# Designing a Minibinder Against a Deaminase-Domain Protein, Step by Step

The target is the CMP/dCMP-type deaminase domain-containing protein from *Lysinibacillus mangiferihumi*.

Target sequence: MNPRVDQHIIDKVAEARGQLSNKYKEKGNFAYAEVNISGIDKKDFYAHSGIHDASKKIPGAEEFSFKTDNPIFQATEAPNKAGQSFLRDVDTEYKILNDLADKIGTNYEVKGSIRLFTEKDTCDSCNLIIKQFDEKYPNITIEVIHNNDNSILPK

Starting design of the binder: GVEEREEIEEESEEFIDENGRRMIRFDITFTFTKKRGNPIRWRDSWVVPLGTEEENERLFRAFFRRQYRNFLLIR

Computed backbone of the complex, before any changes:
């Protein structure tokens, strides 16, 4: 991360990780999206690679984006860094972008911006989902931001 | 009319970390301006210990290739 331009994102991630229990606080991949889209009130979207199910009511993750049974964007099989391929329907980008698209719905002409940060590089499945999101909502500016696989830990 | 274009920005900065280690940060920004709709942008940063010029160049080229491949999938 370059703190001259990204300090806000650093602060948001560190704060959100800090509210989680030790099982999640310093583990897994974390994503944060800053959203400024006409008609969408929620500005901050979060996801953790180990937190998928809203019914678990994980403390500190109540407002995170979770896995959906009714995705607008389909996950595909893609390899992890070890070369093992699996269906990527639990990735942080998948959860955030499907959550956001569900809120936007059929308002294809909506204007705005999203800054989508993930600590780890997006896999091939999520890169295709980002492309589909961009095609579905062409009047939204998308900036994808990474920290080259380094976690942003709470203080 | 508006033409599709790709813009690539590369920056690096040497600095001293909290422990007095000499470090270098690589920054890349890829921007794709479409014929219609808003642009898409990819940004990444990588901080490594400062090495020789040759070592830094090798690390940067590897970093650039990985991120550019990802960018091609989203644009």
């Amino acid at each position: 991360m370059n703190p001259r331009v990204d300090q806000h994102i650093i602060d948001k991630v560190a704060e959100a990780r800090g509210q989680l229990s030790n099982k999640y606080k310093e583990k897994g991949n974390f994503a944060y999206a800053e959203v400024n889209i006409s008609g969408i009130d929620k500005k901050d979207f979060y996801a953790h690679s180990g937190i998928h199910d809203a019914s678990k009511k994980i403390p500190g993750a109540e407002e995170f984006s979770f896995k959906t049974d009714n995705p607008i964007f389909q996950a595909t099989e893609a390899p992890n860094k070890a070369g093992q391929s699996f269906l990527r329907d639990v990735d942080t980008e998948y959860k955030i972008l499907n959550d956001l698209a569900d809120k936007i719905g059929t308002n294809y002409e909506v204007k705005g911006s999203i800054r989508l940060f993930t600590e780890k590089d997006t896999c091939d499945s999520c890169n295709l989902i980002i492309k589909q999101f961009d095609e579905k909502y062409p009047n939204i500016t998308i900036e994808v931001i990474h920290n080259n696989d380094n976690s942003i830990l709470p203080k | 009319g508006v033409e599709e274009r790709e813009e690539i920005e590369e920056e690096s900065e040497e600095f001293i970390d909290e422990n007095g280690r000499r470090m270098i940060r690589f920054d890349i920004t890829f921007t794709f301006t479409k014929k219609r709709g808003n642009p898409i942008r990819w940004r990444d940063s990588w901080v490594v210990p400062l090495g020789t010029e040759e070592e830094n160049e090798r690390l940067f080229r590897a970093f650039f290739r990985r991120q550019y491949r990802n960018f091609l999938l989203i644009r």

Every structure and every outcome below was computed, not measured, so each statement about binding is a prediction drawn from a model.

## Step 1: Gly37Ala

The first replacement was Gly37Ala, on the binder's strand 3. Computed binding stayed about level, so the starting design remained the current lead. Gly37 had only grazed the target's Pro138 and Asn139, whereas Ala37 rested against Pro138. Nearby, the binder's Pro39 gained a backbone hydrogen bond with the target's Ile142. A single methyl group adds little surface, which may be why the change counted for so little.

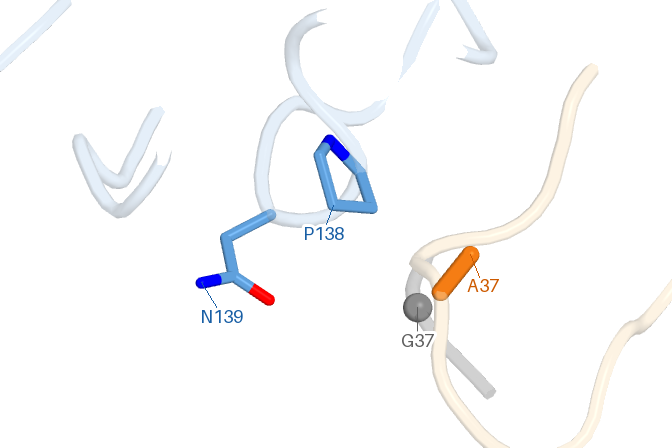
Close-up of Gly37Ala with the target's Pro138 and Asn139; the old side chain is gray, the new one orange and the target blue. Throughout, dashed lines are the polar contacts of just the one model drawn; the description keeps to bonds found in a majority of the models.

## Step 2: Glu13Phe, Arg25Lys and Ser45Asn

This step combined Glu13Phe on strand 1, Arg25Lys on strand 2 and Ser45Asn on strand 3. The score hardly moved, and the lead did not change. Glu13 had formed a salt bridge with the target's Arg4; Phe13 found no lasting partner. Arg25 had lain against Asn2, close to the like-charged Arg4, while Lys25 hydrogen-bonded to the backbone of Met1. Ser45 had touched Met1; Asn45 hydrogen-bonded to the backbones of Met1 and His146 and to Asn147. The new polar contacts may have offset the lost salt bridge, but the three effects cannot be separated.

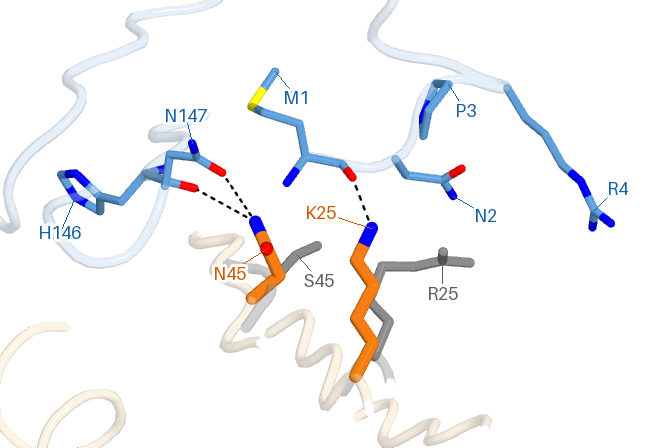
Close-up of Ser45Asn and Arg25Lys with the target's Met1, Asn2, Arg4, His146 and Asn147.

## Step 3: Arg43Phe

Arg43, in strand 3, was replaced by phenylalanine. Arg43Phe badly underperformed the current lead in silico and was not kept. Arg43 had made salt bridges with the target's Asp6 and Glu143. Phe43 lost both, though it kept its backbone pairing with Val144 and His146 and its contacts with Glu143 and Ile145. Other binder contacts went too, including the salt bridge from Glu13 to Arg4. The likely reason is charge: a phenylalanine side chain cannot pair with two acidic residues.

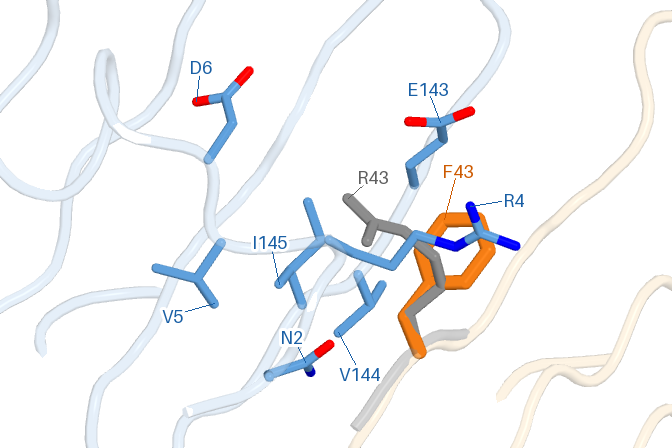
Close-up of Arg43Phe with the target's Asp6, Glu143, Val144 and Ile145.

## Step 4: Asp44Glu

Next came Asp44Glu, also on strand 3. It was inferior by the score, and the lead stood. Asp44 lay against the target's His146, hydrogen-bonded to the backbone of Asn148 and sat near the like-charged Asp121. Glu44 preserved all of this and even added contact with Asn148. The contacts therefore do not explain the drop. They show only that the longer acid left the negative charge near Asp121 in place.

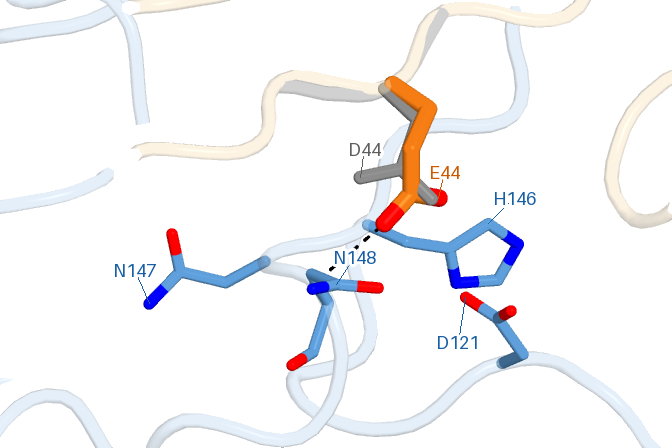
Close-up of Asp44Glu with the target's Asp121, His146, Asn147 and Asn148.

## Step 5: Asn70Tyr

On helix 1, Asn70 was replaced by tyrosine. Asn70Tyr was predicted to weaken binding, so the lead was unchanged. Asn70 had hydrogen-bonded to the target's Asn127; Tyr70 lost that bond and lay against Asp121 instead. Giving up a polar partner for contact between an aromatic ring and a charged residue may have been a poor exchange.

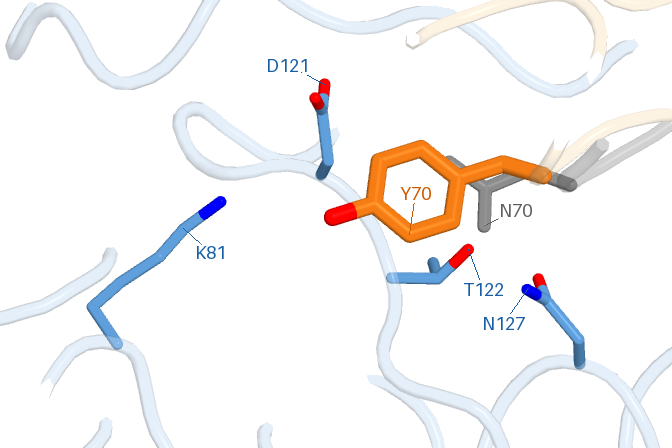
Close-up of Asn70Tyr with the target's Asp121, Thr122 and Asn127.

## Step 6: Arg25Tyr, Asp27Ser and Arg43Met

Two strand 2 replacements, Arg25Tyr and Asp27Ser, were joined by Arg43Met on strand 3. The modelled interaction got weaker, and the set was dropped. Tyr25 still lay against the target's Asn2, without a positive charge near Arg4. Asp27 had only brushed Asn2, and Ser27 did not reach it. Met43 kept its neighbors Glu143 and Ile145 and its backbone pairing, but lost the salt bridges with Asp6 and Glu143. That loss probably mattered, as it also accompanied Arg43Phe, though three changes made together leave the cause open.

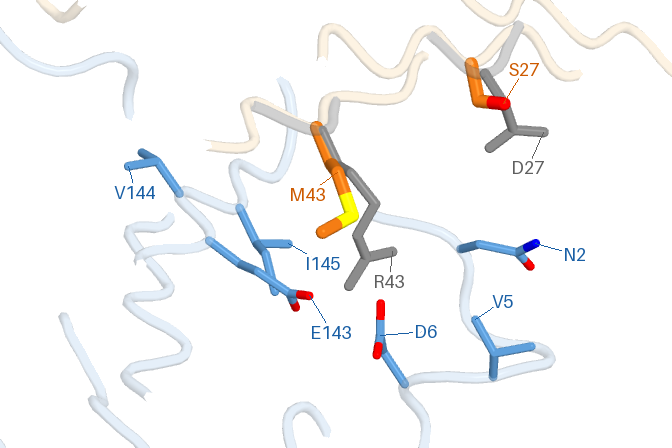
Close-up of Arg43Met and Asp27Ser with the target's Asn2, Asp6, Glu143, Val144 and Ile145.

## Step 7: Pro39Gln

Pro39, in strand 3, was replaced by glutamine. Pro39Gln outperformed the starting design in silico and became the current lead. Pro39 had lightly touched the target's Thr141 and Ile142; the backbone of Gln39 hydrogen-bonded to both. The binder's Arg36 also gained a salt bridge with Glu109, a hydrogen bond to Asn139 and contact with Pro138, while Asn38 lost some of its contacts with Pro138 and Asn139. Proline lacks the backbone N–H that other residues have, so removing it plausibly let the strand pair better with the target.

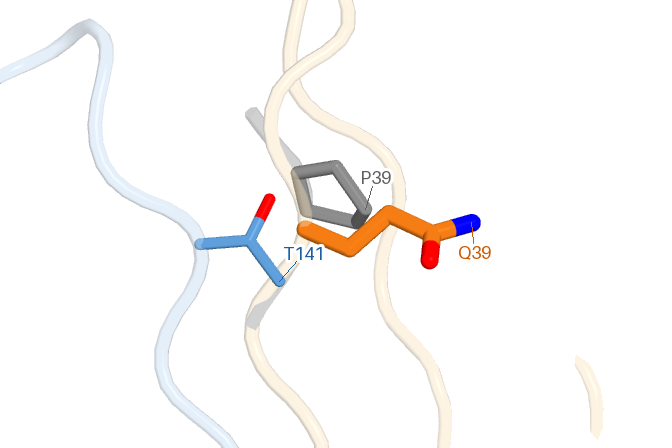
Close-up of Pro39Gln with the target's Thr141.

## Step 8: Gln39Asn, Ile40Val and Arg66Trp

Starting from the new lead, this step made Gln39Asn and Ile40Val on strand 3 and Arg66Trp on helix 1. Computed binding went down, and the lead was retained. Asn39 kept both backbone hydrogen bonds. Val40 barely reached the target's Asp134 and Ile142, against which Ile40 had rested. Trp66 replaced a salt bridge to Asp121 with a hydrogen bond. The smaller valine and the lost positive charge are both plausible causes, and nothing here separates them.

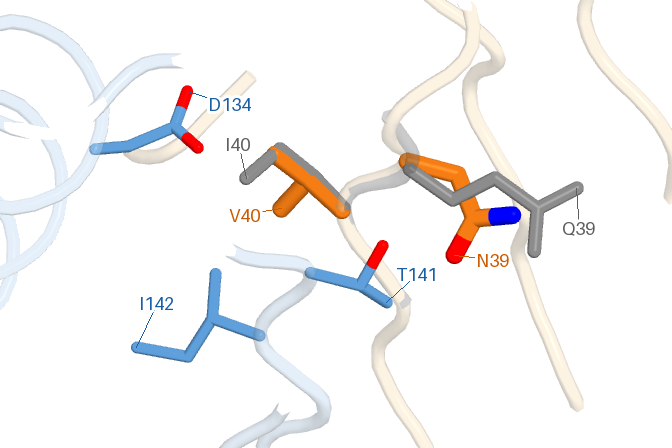
Close-up of Gln39Asn and Ile40Val with the target's Asp134, Thr141 and Ile142.

## Step 9: Lys34Arg, Asp44Leu and Ser45Tyr

The replacements were Lys34Arg on strand 2, with Asp44Leu and Ser45Tyr on strand 3. Together they were far inferior by the score and were set aside. Arg34 kept the salt bridge to the target's Asp134. Tyr45 gained many contacts, among them a hydrogen bond to Asp6. Leu44, however, kept only its contact with His146 and lost the hydrogen bond to the backbone of Asn148. Leucine's side chain cannot hydrogen-bond, which may have contributed, but the combination hides each share. New contacts alone clearly did not secure a better score.

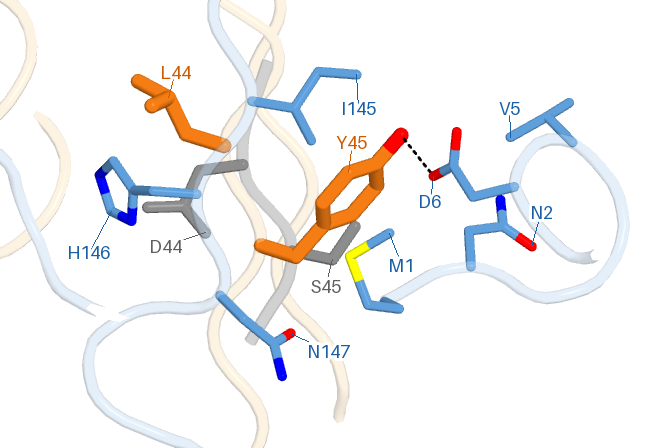
Close-up of Ser45Tyr and Asp44Leu with the target's Met1, Asn2, Asp6, Ile145 and His146.

## Step 10: Arg66Lys

Arg66Lys, on helix 1, was tested alone. It matched the current lead by the score, so the lead was left as it was. Arg66 had a salt bridge with the target's Asp121. Lys66 kept it and added another with Asp149, but also came near the like-charged Lys81 of the target. The shared positive charge probably accounts for the similar result.

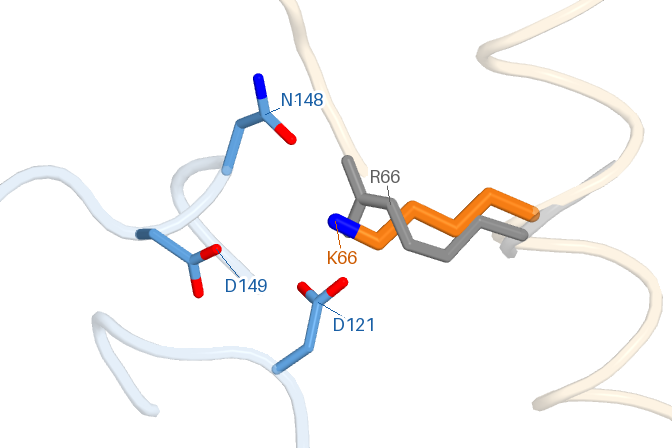
Close-up of Arg66Lys with the target's Asp121, Asn148 and Asp149.

## Step 11: Asp44Asn, Gln67Glu and Asn70Phe

Asp44Asn on strand 3 was combined with Gln67Glu and Asn70Phe on helix 1. Predicted binding was essentially unchanged, and so was the lead. Asn44 kept its contacts with the target's His146 and Asn148 and hydrogen-bonded to Asp121, which Asp44 had only approached as a like charge. Glu67 lost a hydrogen bond to Asp121 and set a like charge beside it. Phe70 gave up Asn127 for contact with Asp121, and the binder's Arg69 lost its salt bridge with Asp124. A gain at position 44 may have balanced losses on the helix, but this trial cannot confirm it.

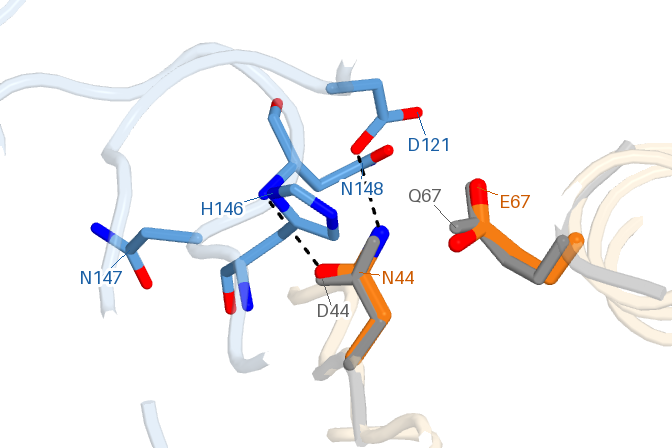
Close-up of Asp44Asn and Gln67Glu with the target's Asp121, His146, Asn147 and Asn148.

## Step 12: Arg75Lys

Arg75, in the loop at the binder's C-terminal end, was replaced by lysine. Arg75Lys made no real difference to computed binding, and the lead stayed. Both residues hydrogen-bonded to the target's Lys131 through the binder's backbone, and Leu73 gained contact with Asp124. Because the contact at position 75 does not involve the side chain, exchanging one positive side chain for another probably mattered little.

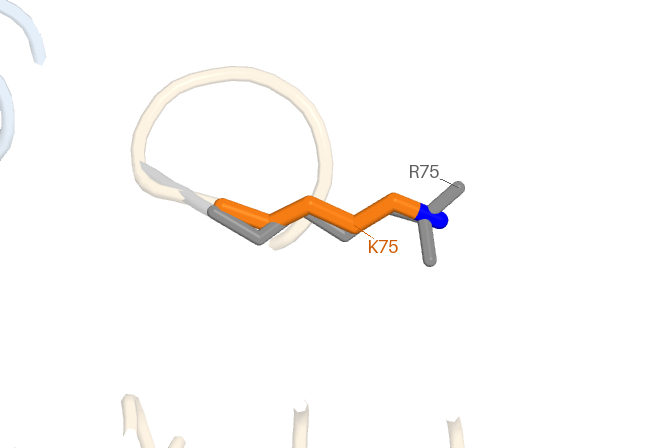
Close-up of Arg75Lys, with no target residue near enough to be drawn.

## Step 13: Gln67Arg

The helix 1 replacement Gln67Arg came next. It underperformed the current lead in silico and was rejected. Gln67 had hydrogen-bonded to the target's Asp121; Arg67 bonded to Asn148 instead. Arg66 gained a salt bridge with Asp149, and Asn70 gained a hydrogen bond to Asp121, while Ile40 lost contact with Ile142. With gains and losses so mixed, the contacts give no clear reason for the weaker score.

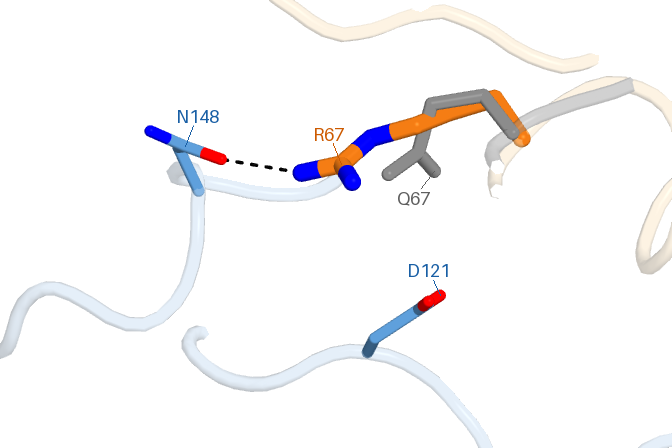
Close-up of Gln67Arg with the target's Asp121 and Asn148.

## Step 14: Lys35Ala, Arg41Leu and Asp44Asn

This step joined Lys35Ala, in a loop, to Arg41Leu and Asp44Asn on strand 3. The set was predicted to strengthen binding and became the current lead. Position 35 had no lasting target contact before or after. Leu41 kept its backbone pairing with the target's Ile142 and Val144 and its contact with Glu143, but lost a salt bridge with Glu143. Asn44 again hydrogen-bonded to Asp121 while keeping its contacts with His146 and Asn148. Removing a negative charge near Asp121 fits the gain, yet no single replacement can claim it.

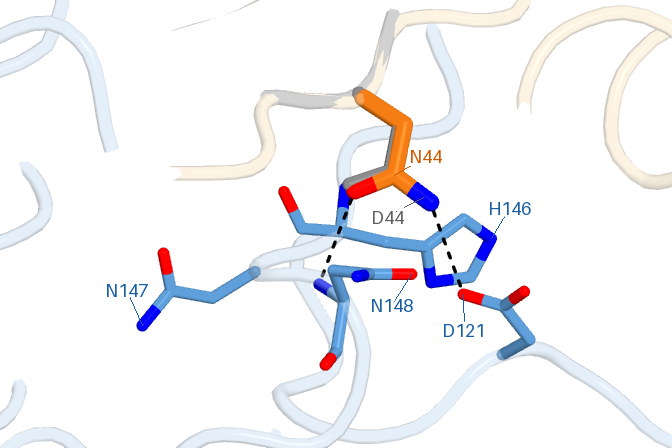
Close-up of Asp44Asn with the target's Asp121, His146, Asn147 and Asn148.

## Step 15: Asn38Arg

In the new lead, strand 3 residue Asn38 was replaced by arginine. Asn38Arg lowered the computed binding, so it was not carried forward. Arg38 kept the hydrogen bonds to the backbones of the target's Pro138 and Ile140 and added a salt bridge with Asp134. Meanwhile, the binder's Lys34 lost some contact with Asp134, and Arg36 lost its salt bridge with Glu109. The larger, charged side chain may have disturbed these neighbors.

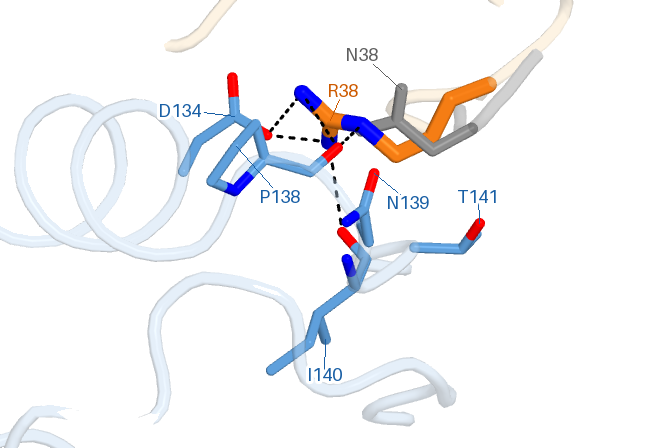
Close-up of Asn38Arg with the target's Asp134, Pro138, Asn139 and Ile140.

## Step 16: Phe63His

The last replacement was Phe63His, on helix 1. It was superior to the current lead by the score and took its place. Phe63 had only skimmed the target's Asn148, whereas His63 hydrogen-bonded to it. Elsewhere, the binder's Asp27 gained a hydrogen bond to Asn2, while Arg43 lost a backbone bond with His146. A side chain able to hydrogen-bond probably suits polar Asn148 better than a purely hydrophobic ring.

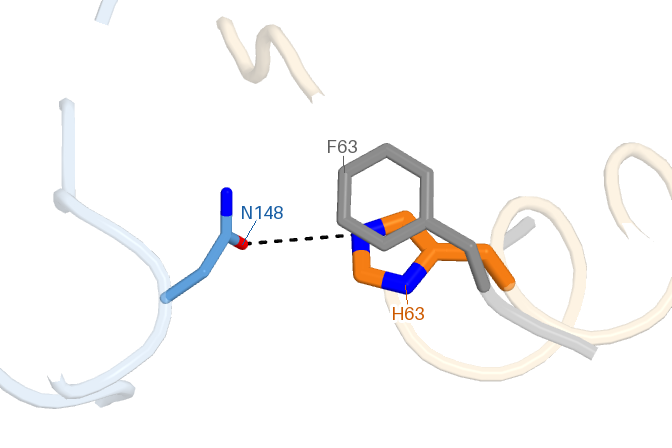
Close-up of Phe63His with the target's Asn148.

## The final design

The overall best design carries Lys35Ala, Pro39Gln, Arg41Leu, Asp44Asn and Phe63His, and its computed binding is far above that of the starting design.

Final design: GVEEREEIEEESEEFIDENGRRMIRFDITFTFTKARGNQILWRNSWVVPLGTEEENERLFRAHFRRQYRNFLLIR

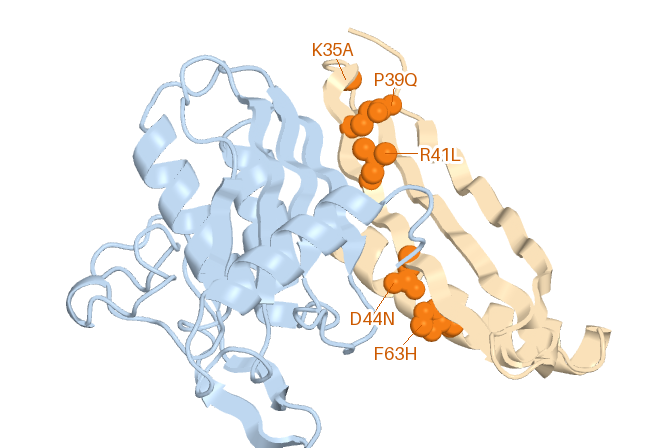
The whole final complex, with the target pale blue, the binder pale orange and the side chains that differ from the start shown as orange spheres.

## What this target wants from a binder

The predictions favor a binder whose strand 3 pairs with the target's backbone from Thr141 to Val144, supported by helix 1. Position 39 should not be proline; glutamine did well there, and asparagine kept the same backbone bonds within a weaker combination. Position 43 needs a positive charge facing Asp6 and Glu143: phenylalanine alone was much worse, and methionine was part of a losing set.

Position 44 favors a neutral, polar side chain near Asp121 and Asn148. Glutamate scored worse, leucine appeared in a much weaker set, and asparagine appeared in one level and one improved combination. Asparagine at position 38 was preferred to arginine, and histidine at 63 to phenylalanine. Isoleucine at 40 remains a sensible choice, although valine was never tested alone.

On helix 1, position 66 accepts arginine or lysine opposite Asp121. Glutamine at 67 outscored arginine, and asparagine at 70 outscored tyrosine; glutamate at 67 and phenylalanine at 70 were tried only together, in a set that came out level. Position 75 tolerates either arginine or lysine.

Above all, the predictions advise against losing the charge at position 43, placing extra negative charge near Asp121, or judging a replacement by how many contacts it gains.